The starting design is a 70-residue minibinder against a HAD-IA family hydrolase from Morganellaceae. Its last strand pairs with strands of the target, its second helix lies against target helices, and its earlier segments add a few mostly polar contacts. Every structure and effect on binding here is computed, reflecting a prediction model's judgement of the interface rather than a measurement.

Target: MKKNEYYVKLLGELSEKDILPGVKDFIIRANKLNIPCAVASASRNAPFILKKLNIDNYFNAIVDPALLSKGKPDPEIFLKAASSVDVLPQDAIGFEDAESGITALNRAGIFSVGVTADHSLLTGADLIISSFEEITPESVLKIKQ

Starting binder: MLLFSVIDQNGEEYDVYSDGIVDEDERRWARRARRQAERAARRGKDVKALLRRLVRRRRVEEALAFLLAV

Folding the sequences together gives this model.
Amino acid sequence: MKKNEYYVKLLGELSEKDILPGVKDFIIRANKLNIPCAVASASRNAPFILKKLNIDNYFNAIVDPALLSKGKPDPEIFLKAASSVDVLPQDAIGFEDAESGITALNRAGIFSVGVTADHSLLTGADLIISSFEEITPESVLKIKQ
Amino acid sequence: MLLFSVIDQNGEEYDVYSDGIVDEDERRWARRARRQAERAARRGKDVKALLRRLVRRRRVEEALAFLLAV
Repeated sequence: MKKNEYYVKLLGELSEKDILPGVKDFIIRANKLNIPCAVASASRNAPFILKKLNIDNYFNAIVDPALLSKGKPDPEIFLKAASSVDVLPQDAIGFEDAESGITALNRAGIFSVGVTADHSLLTGADLIISSFEEITPESVLKIKQ
Repeated sequence: MLLFSVIDQNGEEYDVYSDGIVDEDERRWARRARRQAERAARRGKDVKALLRRLVRRRRVEEALAFLLAV
């Protein structure tokens, strides 16, 4: 009970400076290319966090994890995310930093990009990157093809 | 839910809580974060500052699970 108020204060201190390197440029570029983006986060605070990071407006949809029947590694969250932006799984690219998320993407039939500084992790991903600075929407599209 | 606690060299206790349902990824992250914080405590480093950075980074990373519709 009391921990939730503390977490809200901590998350309220977030700003654009907390955005992972290259993420903002990546999603801005995707938007300029008219590529819809959907959030598939297990965090109930994702909408609040994205707003504090000042990047919420770049996402066309945010799946509400409270409405899901199952959590990652079940593909449900990613299938709903793809549906929310009217894309078939084979025409989507997913980004995840956790093993259960990569498994969920793979089970959904979605091209999986694992984001990790330790490439011995997330080995099930179709592509592993250390930072969004390494890619653009265009470059990931070429790799997926 | 409480993931772990760390006590620094000044006797101050820092509790780290989950942001929702605890899965294996959250437990794995918590174990790594606890080890880092305990190491910092033994070395007399600023445990509060370290934990704030680790938690902020984790919650931002967790929020950035997303798709492109190509």

Each trial edits the reference, meaning the best binder so far, and is compared with it.

## Trial 1: D19E and A63Q

The edits are D to E at position 19, which hydrogen-bonds to target S43 and N45, and A to Q at position 63, which sits against target A46 and I49. The variant ranks lower. The binder shifts, with E19 pairing with target K9 and Q63 bonding to the target backbone at D18 and L20. The longer side chains may not fit the original arrangement.

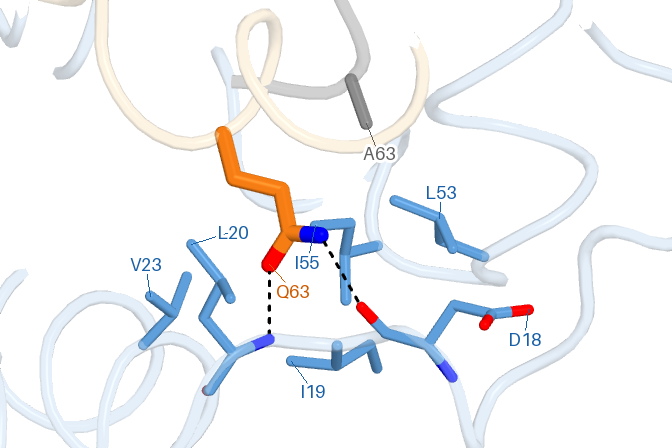
A63Q near target D18, L20 and L53, with the old binder laid onto the new pose (old side chain gray, new orange, target blue). These views use one predicted model apiece and draw its polar contacts as dashes; the text follows the consensus of the predictions, so the two can differ.

## Trial 2: S18R and E62Y

S to R at position 18 changes a loop residue with no steady partner, while E to Y at position 62 changes one touching target S41 and S43. Predicted affinity is lower. Y62 adds contact with target A42, but R18 lands near target R44, so repulsion is a plausible cause.

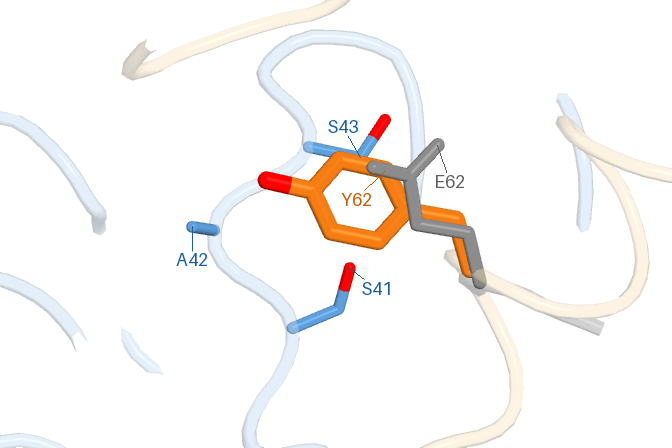
E62Y beside target S41, A42 and S43.

## Trial 3: M1E and R52H

M to E at position 1, which has no steady contact, accompanies R to H at position 52, which forms a salt bridge with target E13. The pair is predicted to be harmless but is not kept. H52 rests against target L10 instead, suggesting that the salt bridge is replaceable.

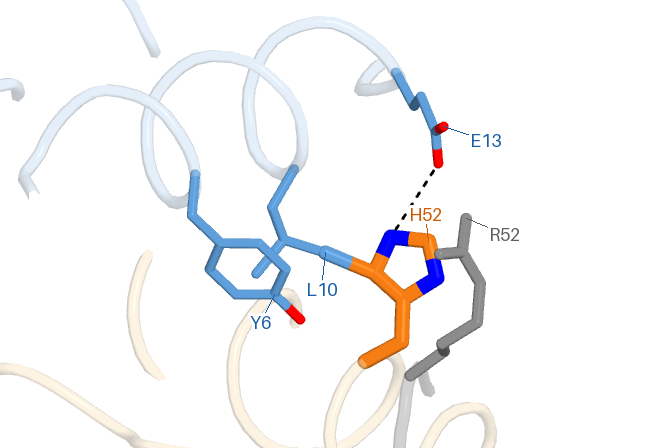
R52H with target Y6, L10 and E13.

## Trial 4: R59V and L68V

This trial makes R to V at position 59, beside target L11, and L to V at position 68, among target F26, I35, C37 and F95. It ranks about the same, and the reference stays. V59 adds target Y7, while V68 loses target F26 but retains its strand pairing. A smaller nonpolar residue seems adequate here.

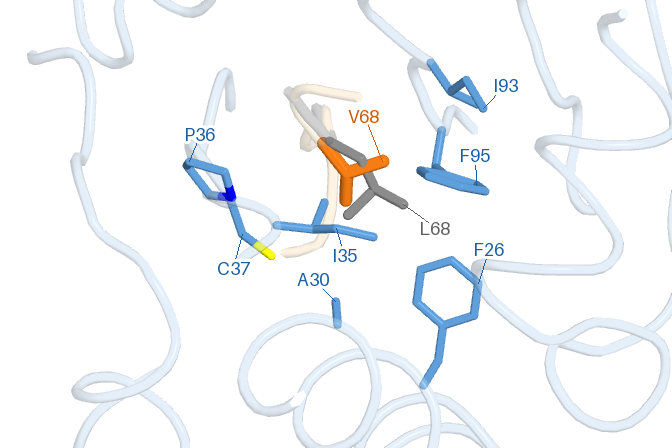
L68V among target F26, I35, C37 and F95.

## Trial 5: F66R and A69N

F to R at position 66 replaces a ring surrounded by target F26, I27, F59, F95 and F132. A to N at position 69 replaces a methyl against target P36, V85 and V87. The predicted loss is large. The model cannot place the binder reliably, probably because polar groups are costly to bury in such oily surroundings.

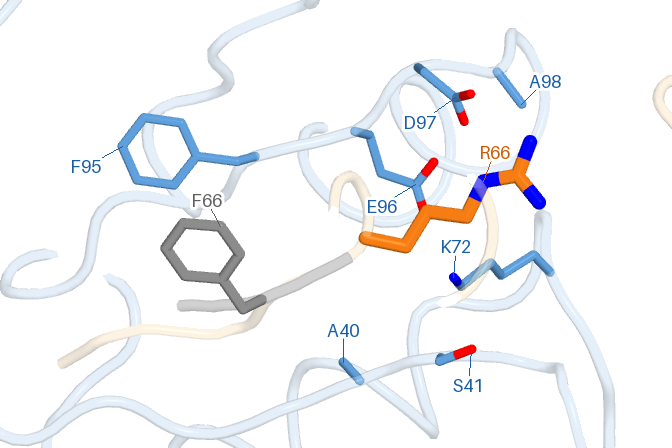
F66R laid onto the earlier design's pose, near target K72, F95, E96 and D97.

## Trial 6: L67D and L68Y

Both edits fall in the last strand: L to D at position 67, against target A81 and A82, and L to Y at position 68, against target F26, I35 and F95. The variant is predicted to bind far worse, and its placement is uncertain. A buried charge, an oversized ring or both could be responsible.

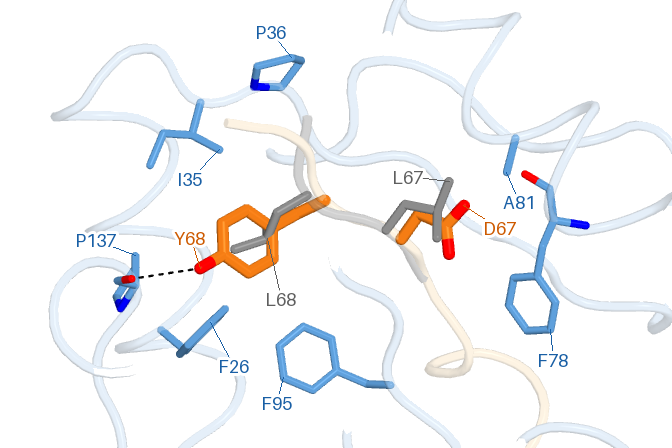
L67D and L68Y with target F26, I35, F78 and A81.

## Trial 7: R52F and L68K

R to F at position 52, the partner of target E13, comes with L to K at position 68, in the target's nonpolar patch around I35. The design ranks far lower, with no dependable binding geometry. Since position 52 has already tolerated a change, lysine in that patch is the likelier problem.

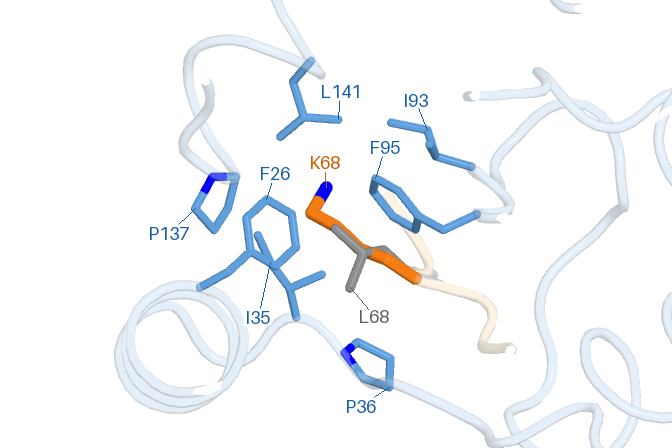
L68K near target F26, I35, I93 and F95.

## Trial 8: F66L and V70R

F to L at position 66, in the target's aromatic cluster, joins V to R at position 70, against target D91, I93 and L141. Together they are predicted to be harmful. L66 no longer reaches target F26 or I27, and R70 trades target I93 for K144 and Q145. Either edit could loosen the hydrophobic packing.

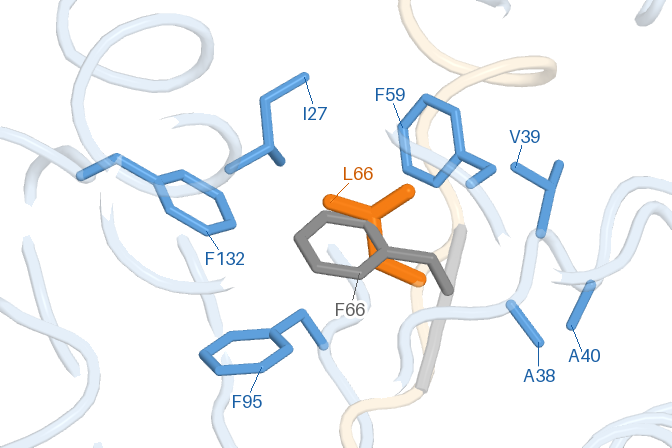
F66L among target I27, F59, F95 and F132.

## Trial 9: D25E and A65Q

The edits are D to E at position 25, which touches target A98 and bonds to S100, and A to Q at position 65, which makes only a backbone bond with target A40. Predicted affinity is higher, and this becomes the reference.

Q65 keeps that bond and adds hydrogen bonds to target K72, E96 and D97. An amide can both donate and accept, which likely suits these mixed charges. E25 loses the bonds to target S100 and nears the like-charged E96, while binder I21 and D23 gain contacts. Q65 looks the stronger contributor, though it is not tested alone.

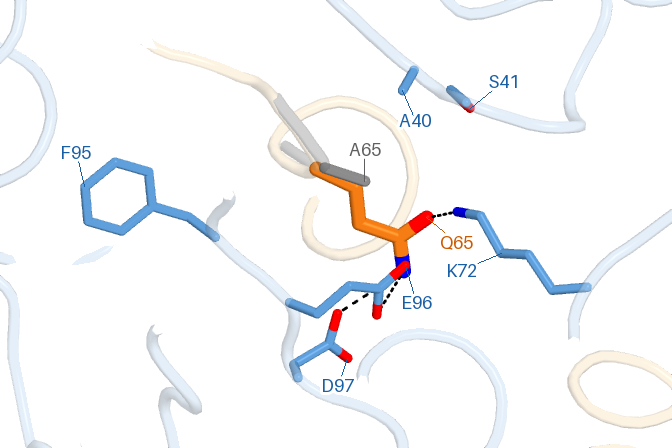
A65Q with target A40, K72, E96 and D97.

## Trial 10: G20S and L68N

G to S at position 20, which grazes target A42 through R44, is paired with L to N at position 68, against target F26, I35 and F95. The result is a large predicted loss. N68 leaves target F26, S20 meets target A42, and binder I21 loses its backbone bond there. Both a buried amide and a disturbed loop are plausible causes.

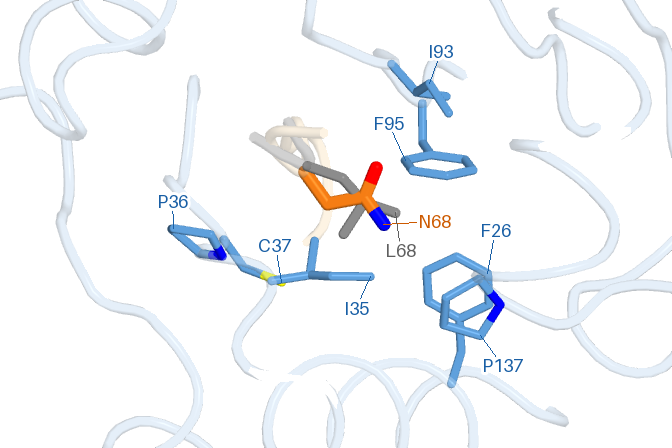
L68N with target F26, I35 and F95.

## Trial 11: D23E and Q65W

D to E at position 23 lengthens a residue touching target G71 and K72. Q to W at position 65 replaces the amide linking target K72, E96 and D97. This ranks far lower. W65 adds nonpolar contacts with target L20, F95 and V115 but no longer bonds to K72 or E96, and E23 keeps only a bond to the target K72 backbone. Extra bulk apparently cannot make up for the lost interactions.

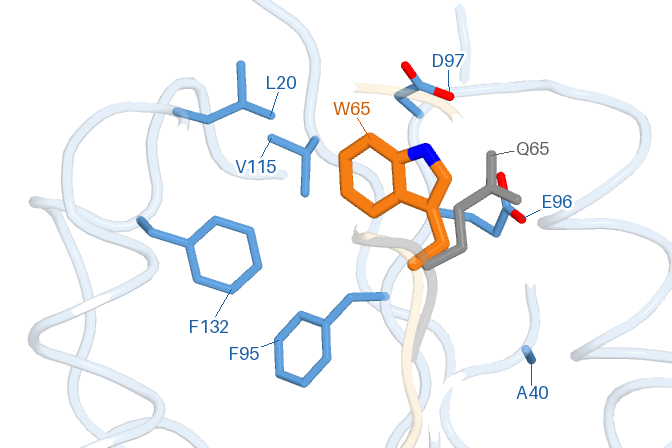
Q65W among target L20, F95, E96, D97 and V115.

## Trial 12: E62Q and Q65A

E to Q at position 62, beside target S41 and S43, accompanies Q to A at position 65, facing the target's charged cluster. Predicted affinity is much lower. Both residues keep only their backbone bonds, and binder I21 and D23 lose contacts. This fits the idea that the glutamine at 65 helps anchor the region.

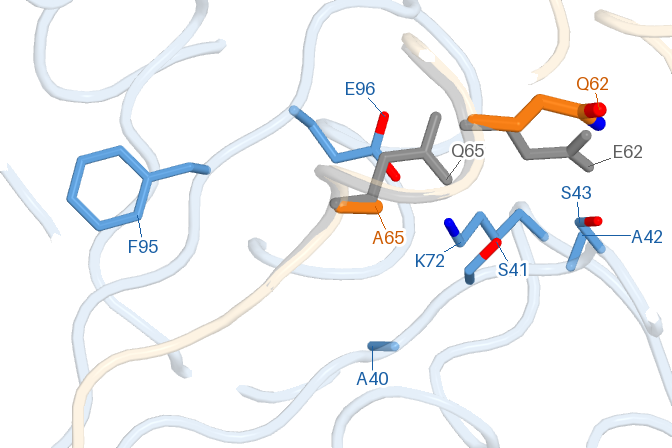
Q65A and E62Q with target S41, S43, K72 and E96.

## Trial 13: L67Y and V70R

L to Y at position 67, enclosed by target F78, A81, A82 and I110, joins V to R at position 70, against target I93 and L141. The pair is predicted to be very harmful, and the model finds no reliable placement. R70 still allowed one in trial 8, so crowding by tyrosine is a reasonable suspicion.

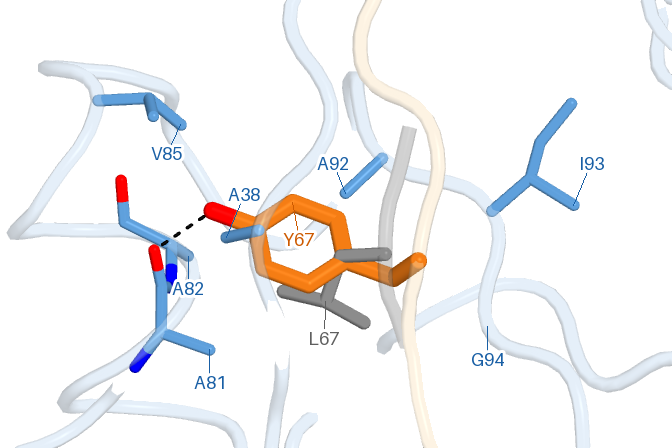
L67Y near target A81, A82, V85 and A92.

## Trial 14: E25D and Q65S

Here the edits are E to D at position 25, near target E96 and A98, and Q to S at position 65, bonded to target K72, E96 and D97. The variant is predicted to bind worse. D25 regains target S100, and S65 reaches target K72 and E96 but not D97. Binder D23 also loses contacts. Serine may be too short to replace glutamine fully.

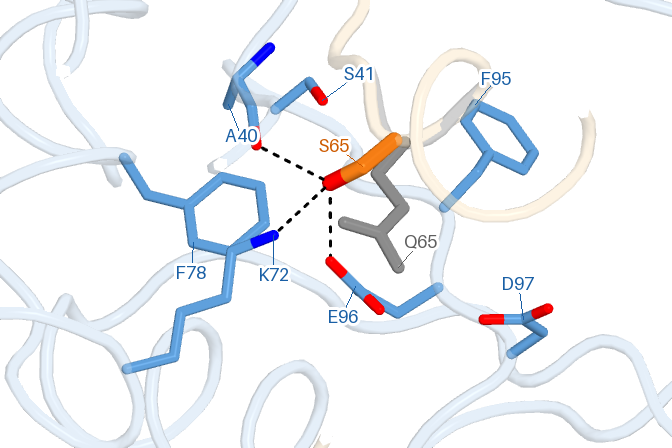
Q65S with target A40, K72, E96 and D97.

## Trial 15: Y14Q and I21L

Y to Q at position 14, which has no steady partner, comes with I to L at position 21, a loop residue touching target A42, P65 and L68. The design ranks higher, and both edits carry forward. L21 keeps the backbone bond to target A42 and exchanges P65 for G71, while Q14 remains without a partner. The loop may sit better, but the contacts offer no clear explanation.

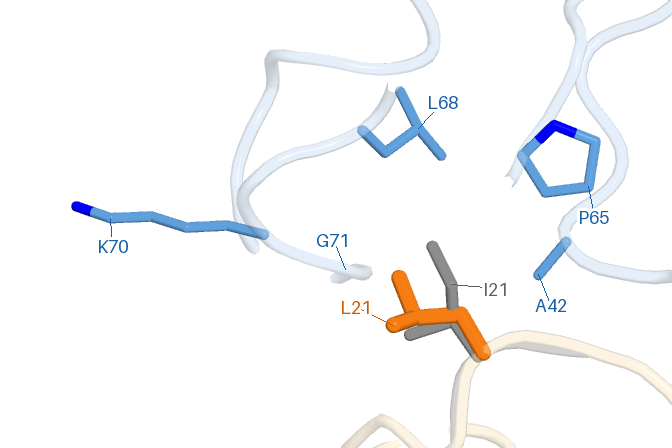
I21L beside target A42, P65, L68 and G71.

## Trial 16: R58K and V60N

Both edits lie in the second helix: R to K at position 58, which brushes target D97, and V to N at position 60, against target L14. The predicted loss is large. K58 has no steady contact, N60 leaves target L14 for the backbone of D18, and binder L21 and D23 lose hydrogen bonds. Removing a nonpolar contact may unsettle more than its immediate neighborhood.

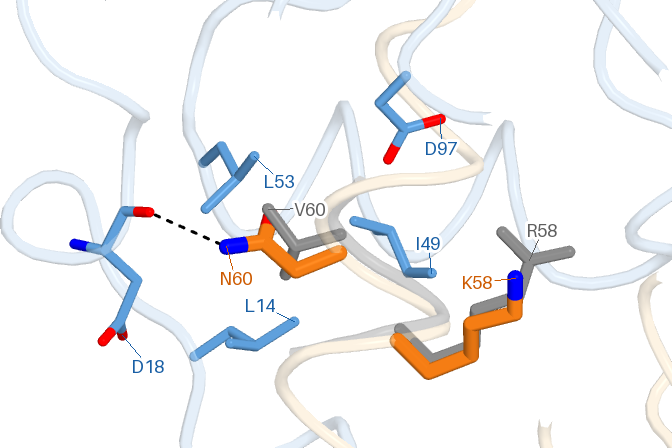
V60N and R58K with target L14, D18 and D97.

## Trial 17: R28Q and E62Q

R to Q at position 28, salt-bridged to target E99, joins E to Q at position 62, whose backbone bonds to target S41. The pair is predicted to be helpful and is kept. Q28 only skims target S100, while Q62 adds contact with target S43. Shedding a negative charge at the interface might help, but neither edit is isolated. The result also points to Q65A as the likelier source of the predicted loss in trial 12.

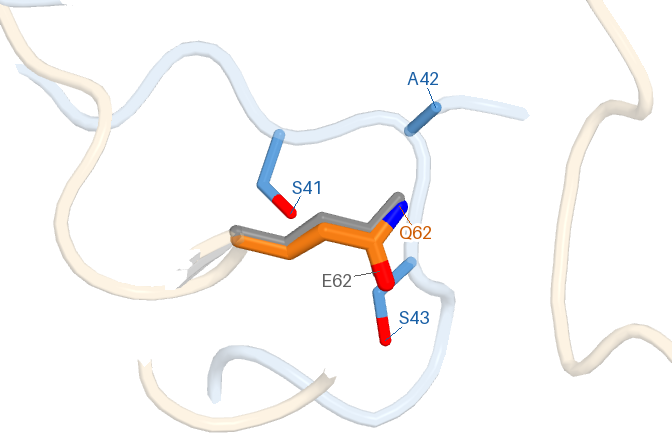
E62Q beside target S41, A42 and S43.

## The resulting design

The best design comes from trial 17. It carries Y14Q, I21L, D25E, R28Q, E62Q and A65Q, has a confidently modelled interface, and is predicted to bind far better than the start.

Final binder: MLLFSVIDQNGEEQDVYSDGLVDEEERQWARRARRQAERAARRGKDVKALLRRLVRRRRVEQALQFLLAV

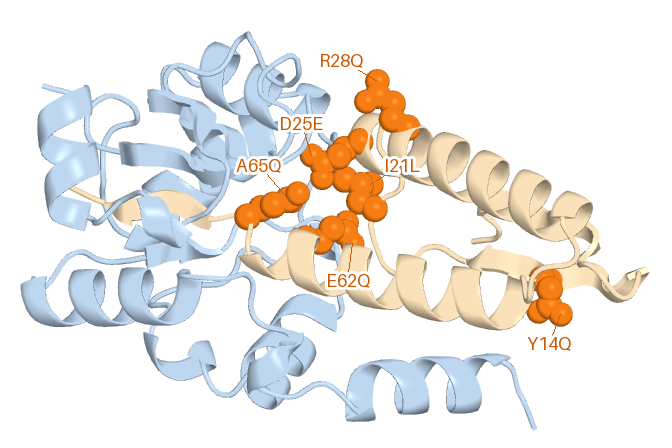
The final complex, with the target pale blue, the binder pale orange and side chains that differ from the start as orange spheres.

## What this target wants

The predictions favor a nonpolar strand at binder positions 66 to 70, paired backbone to backbone with the target. That means phenylalanine at 66, leucine at 67, leucine or valine at 68, and small nonpolar residues at 69 and 70. Every variant placing a charge, an amide or a tyrosine in this stretch ranks lower.

Just before the strand, they favor glutamine at 65, which reaches target K72, E96 and D97 together, over alanine, serine or tryptophan. The second helix does best with a nonpolar residue at 60 and a small one at 63, accepts glutamine at 62, and tolerates change at 52 and 59. In the binder's loop, L21 and D23 hold target A42, G71 and K72, contacts that several lower-ranked variants disturb.

Because the edits come in pairs, these preferences are inferences. Taken together, they favor keeping the strand and position 60 nonpolar, avoiding extra bulk at 63 and 67, and reserving polar side chains for places where the target offers them partners.